# Walking through a nanobody interface with SoxXA-binding protein

The target was SoxXA-binding protein from Gammaproteobacteria.

Target sequence: MKKLIPIIGLSLMLTGLAQASDDALKAAYESELQETQAAVEKAASVGGEWRDIRWKKSKKKFLPNAIKAAKAGDYVKALNLLDIAKFQAIAGYKQAMAQKNAGPRF

Starting nanobody sequence: EVQLVESGGGLVQPGRSLTLSCAASGFDFSDGASGWYRQAPGKQRELVAAIVLKYTAYADSVKGRFTISRDNAKNSIYLQMNSLRPEDTALYYCAATVLYGSKDTYWGQGTQVTVSS

Computed backbone of the complex, before any changes:
């Protein structure tokens, strides 16, 4: 690990609005990726992960395609795809938990 | 033509609050990055707050005291300045840039904030 003094306020003092925007979007992506991955694993653990999140045969693959967009520098697209993946993971978890707790039906 | 029009500056006592507003025409704040700069006498212009999508960033000197926000329906951004200090005295500028292309910065004319007893 490099011995660097933390750059306190540097992105706002030494760079303009465009650089500050890029830094904010990248930081948001890193945080939202971790949250989305956790939500996807939580859904998977109860059988609630929907196919379009990351299944290899899906054309949607929201999570892998978010990562691909970020690698290409398109953090706006990446964040939009993460929002979809996270929404589906949360919804899939809730659906699976509701079915797991359902009583007998006629 | 892009126009950024600031308002809300004035003279206030230390510890008080002000809200700055910036209305845009010819630019859509929801499609770009925008923020507030300030320039105190004899100092370089500095970016104090920025907003892009739903994400914000602040200079350390104002973090916890200033809040940037955007109202897309009014195509406006705001700077809520709380717990004002004499060192916040400056000419405050609204600024905006697109997220793509040349990323030229558009500027307002500025609004004066003076914090004094």
């Amino acid at each position: 690990m490099k011995k660097l003094i933390p750059i306190i306020g540097l992105s706002l003092m030494l760079t303009g609005l465009a650089q500050a925007s890029d830094d904010a979007l990248k930081a948001a992506y890193e945080s939202e990726l971790q949250e989305t991955q956790a939500a996807v694993e939580k859904a998977a653990s109860v059988g609630g992960e929907w196919r379009d999140i990351r299944w290899k045969k899906s054309k949607k693959k929201f999570l892998p395609n978010a990562i691909k967009a970020a690698k290409a520098g398109d953090y706006v697209k990446a964040l939009n795809l993460l929002d979809i993946a996270k929404f589906q993971a949360i919804a899939g978890y809730k659906q699976a938990m509701a079915q797991k707790n359902a009583g007998p039906r006629f | 033509e892009v126009q950024l029009v600031e308002s809300g500056g004035g003279l206030v006592q230390p510890g008080r609050s002000l809200t700055l507003s910036c209305a845009a025409s010819g630019f859509d704040f929801s499609d770009g990055a925008s923020g507030w700069y300030r320039q105190a006498p004899g100092k370089q212009r500095e970016l104090v707050a920025a907003i892009v999508l739903k994400y914000t960033a602040y200079a350390d000197s104002v973090k916890g005291r200033f809040t940037i926000s955007r109202d897309n329906a009014k195509n406006s951004i705001y700077l809520q300045m709380n717990s004002l200090r004499p060192e916040d005295t400056a000419l405050y500028y609204c600024a905006a840039t697109v997220l793509y292309g040349s990323k030229d910065t558009y500027w307002g004319q500025g609004t004066q904030v003076t914090v004094s007893s």

All structures and binding outcomes here were predicted from modelled interfaces, and none was measured.

## CDR2 and the surroundings of target L17

The first mutant combined Y55G and Y58R in the binder's CDR2 loop. Y55 had rested against target A28 and L79, while Y58 had no lasting contact. The mutant scored far below the starting design, which remained the baseline, and it could not be placed reliably on the target. Removing the aromatic ring probably uncovered a hydrophobic patch, although Y58R may have contributed.

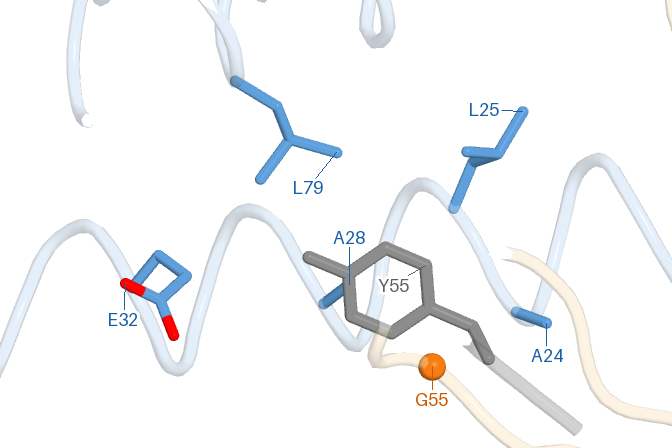
Y55G near target A28, E32 and L79, with the old side chain gray, the new one orange and target residues blue. These views use one predicted model apiece and draw its polar contacts as dashes; some don't hold up in repeat predictions, and the text doesn't count them.

In CDR3, A95L was paired with T97W. A95 had grazed target L17, and T97 had lain against target L17 and A18. This mutant was predicted to bind much worse, and its position on the target was uncertain. Two enlarged side chains beside the same leucine may have crowded it out.

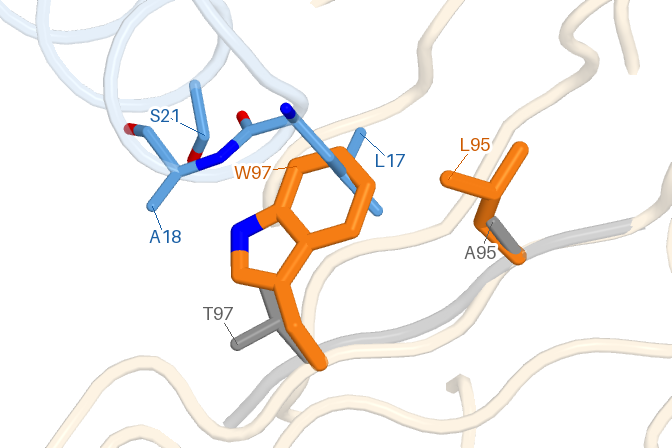
T97W and A95L laid onto the earlier design's pose, near target L17, A18 and S21.

T97L alone replaced the same threonine beside target L17 and A18. It ranked about level with the baseline and was not kept. The leucine touched both target residues, while binder K103 lost its contact with target A18. The position evidently had room for a moderately larger aliphatic group, with no net benefit in this setting.

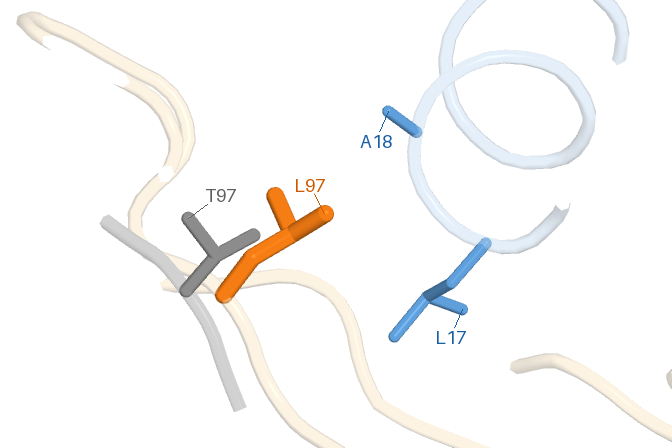
T97L beside target L17 and A18.

V52Y put an aromatic ring in CDR2, where valine had fitted against the target's helical residues S21 and L25. The modelled interface deteriorated sharply, and no dependable binding arrangement emerged. The space against the helix was probably too tight for tyrosine.

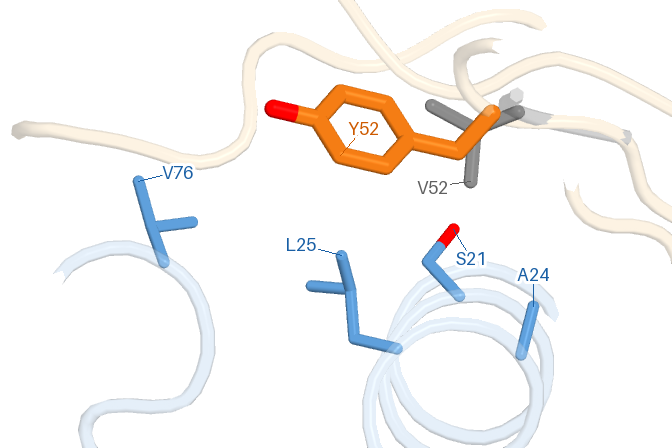
V52Y with target S21, A24, L25 and V76.

The next mutant carried G35Y in CDR1 and A59M in CDR2. G35 had only brushed target L17, and A59 had no consistent partner. It ranked far lower than the baseline, with no trustworthy placement. Glycine can serve an interface simply by leaving room, and tyrosine may have filled that room, though the effect of A59M was not separated.

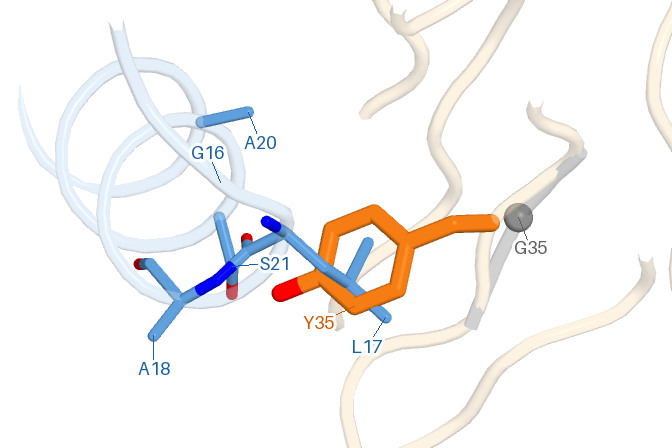
G35Y overlaid on the earlier design's pose, near target G16, L17, A18 and A20.

D28T changed a CDR1 residue with no stable target contact, and T97P changed the threonine next to target L17 and A18. Together they scored below the baseline, and the model did not settle on an arrangement. Proline restricts the backbone and lacks an amide hydrogen, so it may have distorted the base of CDR3. A cost from D28T was also possible.

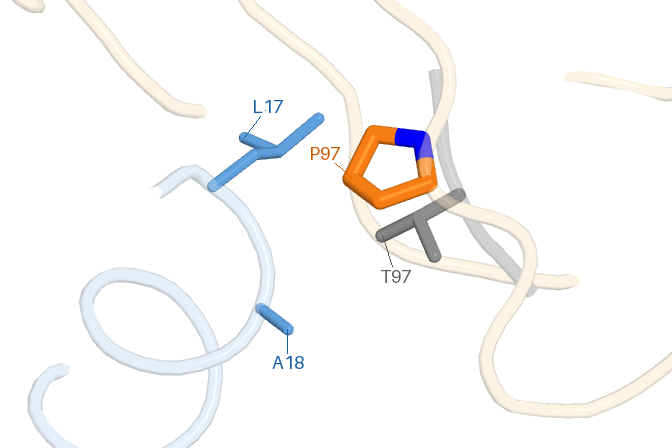
T97P laid onto the earlier design's pose beside target L17 and A18.

Y55N replaced the ring lying on target A28 and L79, accompanied by Y58R at a position without steady contacts. Predicted binding was much worse, and the docking was unreliable. A small polar amide would be a poor cover for that hydrophobic surface. Both Y55 mutants also carried Y58R, however, so neither isolated the ring's value.

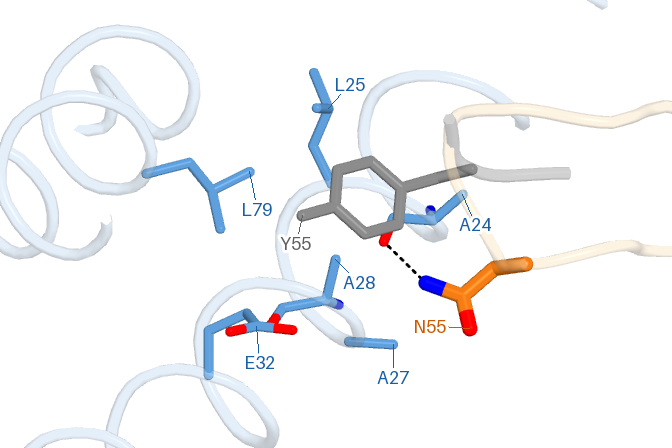
Y55N near target L25, A28, E32 and L79.

V52R came with Y58M, and of the old residues only V52 had steady partners, target S21 and L25. The mutant ranked lower than the baseline, and its contacts could not be read with confidence. As with V52Y, a large side chain may have fitted poorly against the helix, here with a charge to accommodate too. The share due to Y58M was unknown.

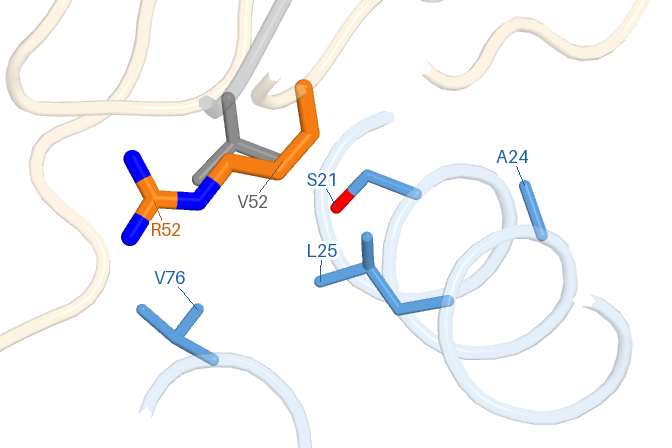
V52R with target S21, A24, L25 and V76.

## Along the target from T15 to D22

A57W enlarged a CDR2 alanine that had no regular contact, while K103R replaced a CDR3 lysine that touched target A18 and formed a salt bridge with target D22. The mutant was predicted to bind better and became the baseline.

W57 reached target T15 and A20, and R103 preserved both of the lysine's interactions. Binder L47 also gained a contact with target G16, while binder T97 lost target A18. The tryptophan may have buried additional surface, and arginine's broad guanidinium group may have suited the aspartate, but neither mutation was tested alone.

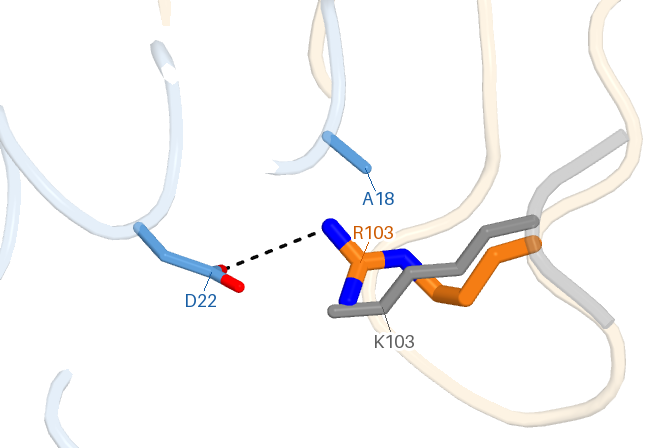
K103R beside target A18 and D22.

On this baseline, G35N and A96F replaced two small binder residues that had each made glancing contact with target L17. The modelled interface deteriorated greatly, leaving no credible placement. Crowding around that leucine was again plausible, as was disturbance of the nanobody's own fold.

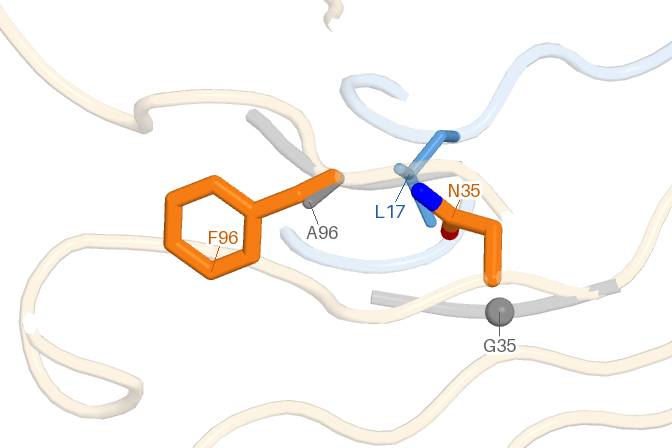
G35N and A96F superimposed on the earlier design's pose at target L17.

A50L lengthened a CDR2 side chain that had only just reached target L17 and A20. It scored above the baseline and was carried forward.

L50 settled against target A20, and the pose shifted. Binder L99 met target V76, binder T105 met target L17, and binder R103 added a hydrogen bond to the backbone of target A18. In exchange, binder A33 and L47 lost target L17, and L47 also lost target G16. The gain belonged to this single mutation, but it may have come as much from the repositioning as from leucine filling a gap.

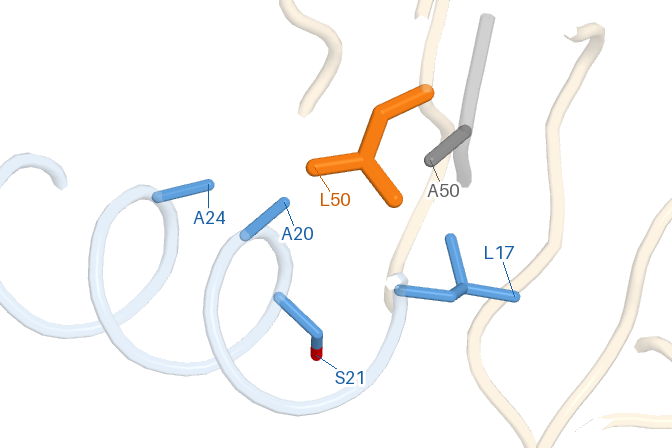
A50L among target L17, A20, S21 and A24.

## The helical face at target D22 and L25

L53G removed a CDR2 side chain that had leaned on target L25. Alongside it, R103K replaced the arginine that engaged target A18 and D22. The mutant ranked far below the baseline.

G53 had no lasting contact. K103 kept the salt bridge and still touched target A18, but lacked the backbone hydrogen bond. Binder T97 regained target A18, while binder T105 lost target L17. Lost hydrophobic contact, a more flexible CDR2 and the missing hydrogen bond could each have contributed.

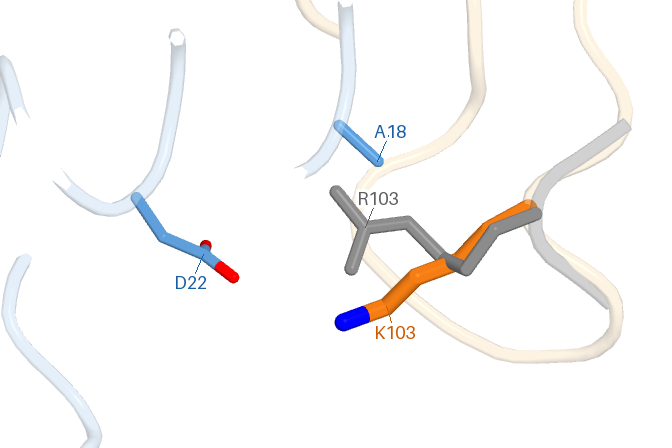
R103K near target A18 and D22, with the old binder laid onto the new pose.

V52E introduced a negative charge where valine now sat against target L25. This mutant was predicted to bind far worse. Yet E52 touched target S21 and L25 and even formed a hydrogen bond to the serine. That bond probably did not repay the cost of stripping water from a carboxylate beside a leucine. Together with the tyrosine and arginine mutants, this suggested a need for a compact, nonpolar residue.

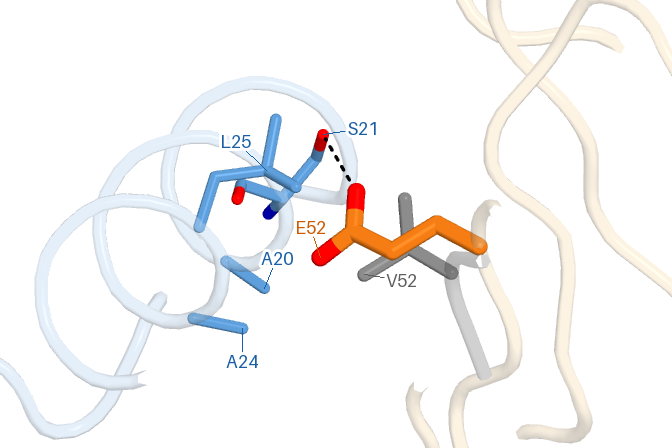
V52E with target A20, S21, A24 and L25.

W57M and R103S came together. In the baseline, W57 lay against target L12, and R103 held target A18 and D22. The pair scored below the baseline.

M57 contacted target A24 instead, while S103 only skimmed target A18 and made neither the salt bridge nor the hydrogen bond. Binder L53 took over from binder L99 at target V76, and binder T97 picked up target A18. Losing arginine's reach and charge was a likely cost, though losing the broad indole ring could also have mattered.

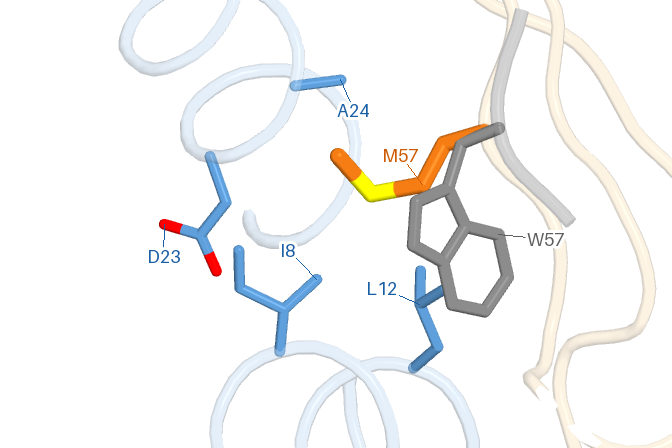
W57M near target I8, L12, D23 and A24.

## CDR3 and CDR1 near target L17 and A18

T97L returned, this time with L99Q. In the baseline, T97 touched target L17 and L99 touched target V76. The modelled interface improved, and both mutations entered the baseline.

L97 covered target L17 and A18, whereas Q99 had no consistent partner. Leucine may have fitted better in the shifted pose, or glutamine may have been more comfortable facing solvent. T97L alone had been neutral in a different background, so the credit could not be assigned.

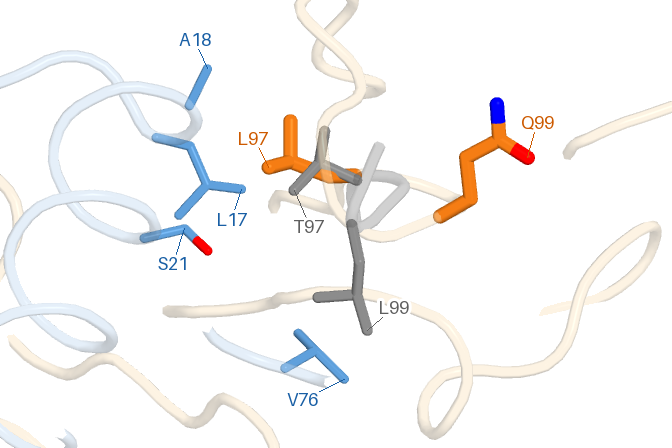
T97L and L99Q with target L17, A18, S21 and V76.

S34L in CDR1 was combined with S102G in CDR3. The serines had lightly touched target L17 and A18, respectively. The mutant ranked much lower than the baseline, and its orientation on the target was unresolved. Added bulk near the target leucine or a looser CDR3 might have been responsible, but there were no reliable contacts to decide between them.

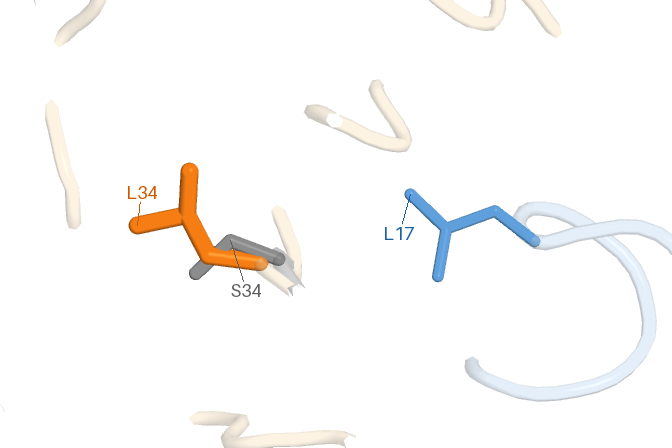
S34L laid onto the earlier design's pose beside target L17.

## The whole interface

The best design carried A50L, A57W, T97L, L99Q and K103R. It ranked far above the starting design, and its interface was predicted with confidence.

Final nanobody sequence: EVQLVESGGGLVQPGRSLTLSCAASGFDFSDGASGWYRQAPGKQRELVALIVLKYTWYADSVKGRFTISRDNAKNSIYLQMNSLRPEDTALYYCAALVQYGSRDTYWGQGTQVTVSS

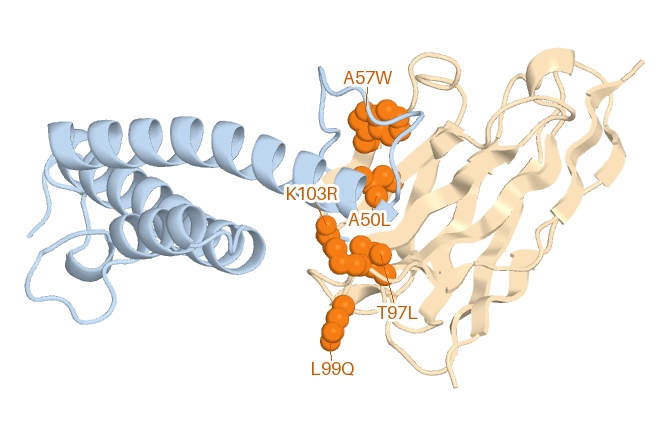
The final complex, with the target pale blue, the binder pale orange and side chains that differ from the start as orange spheres.

In this model, the binder also engaged the target's N-terminal loop. Binder K54 and T56 formed backbone hydrogen bonds along target I5 and I7, and binder L47 did so with target M13. Binder W57 lay across target L10, L12 and M13.

The predictions favored a largely hydrophobic CDR2 with closely matched side-chain sizes: leucine at binder position 50 against target A20, compact valine at 52 against target L25, and leucine at 53 against target L25, V76 and L79. They also favored aromatic residues at binder positions 55 and 57, leucine at 97 with glutamine at 99, and arginine at 103, although the evidence for these, as for 53, came from paired mutations. Polar contacts completed the favored interface: binder R103 with target D22 and the A18 backbone, binder K54 with target D83, binder Y55 with target E32, and binder Y37 with the backbone of target T15 and L17.

The predictions most clearly disfavored bulk or charge at binder position 52. They also went against mutants that shortened 53 or 55, removed the positive charge at 103, placed tryptophan or proline at 97, or enlarged the small binder residues at 34, 35, 95 and 96, where target L17 appeared to need room.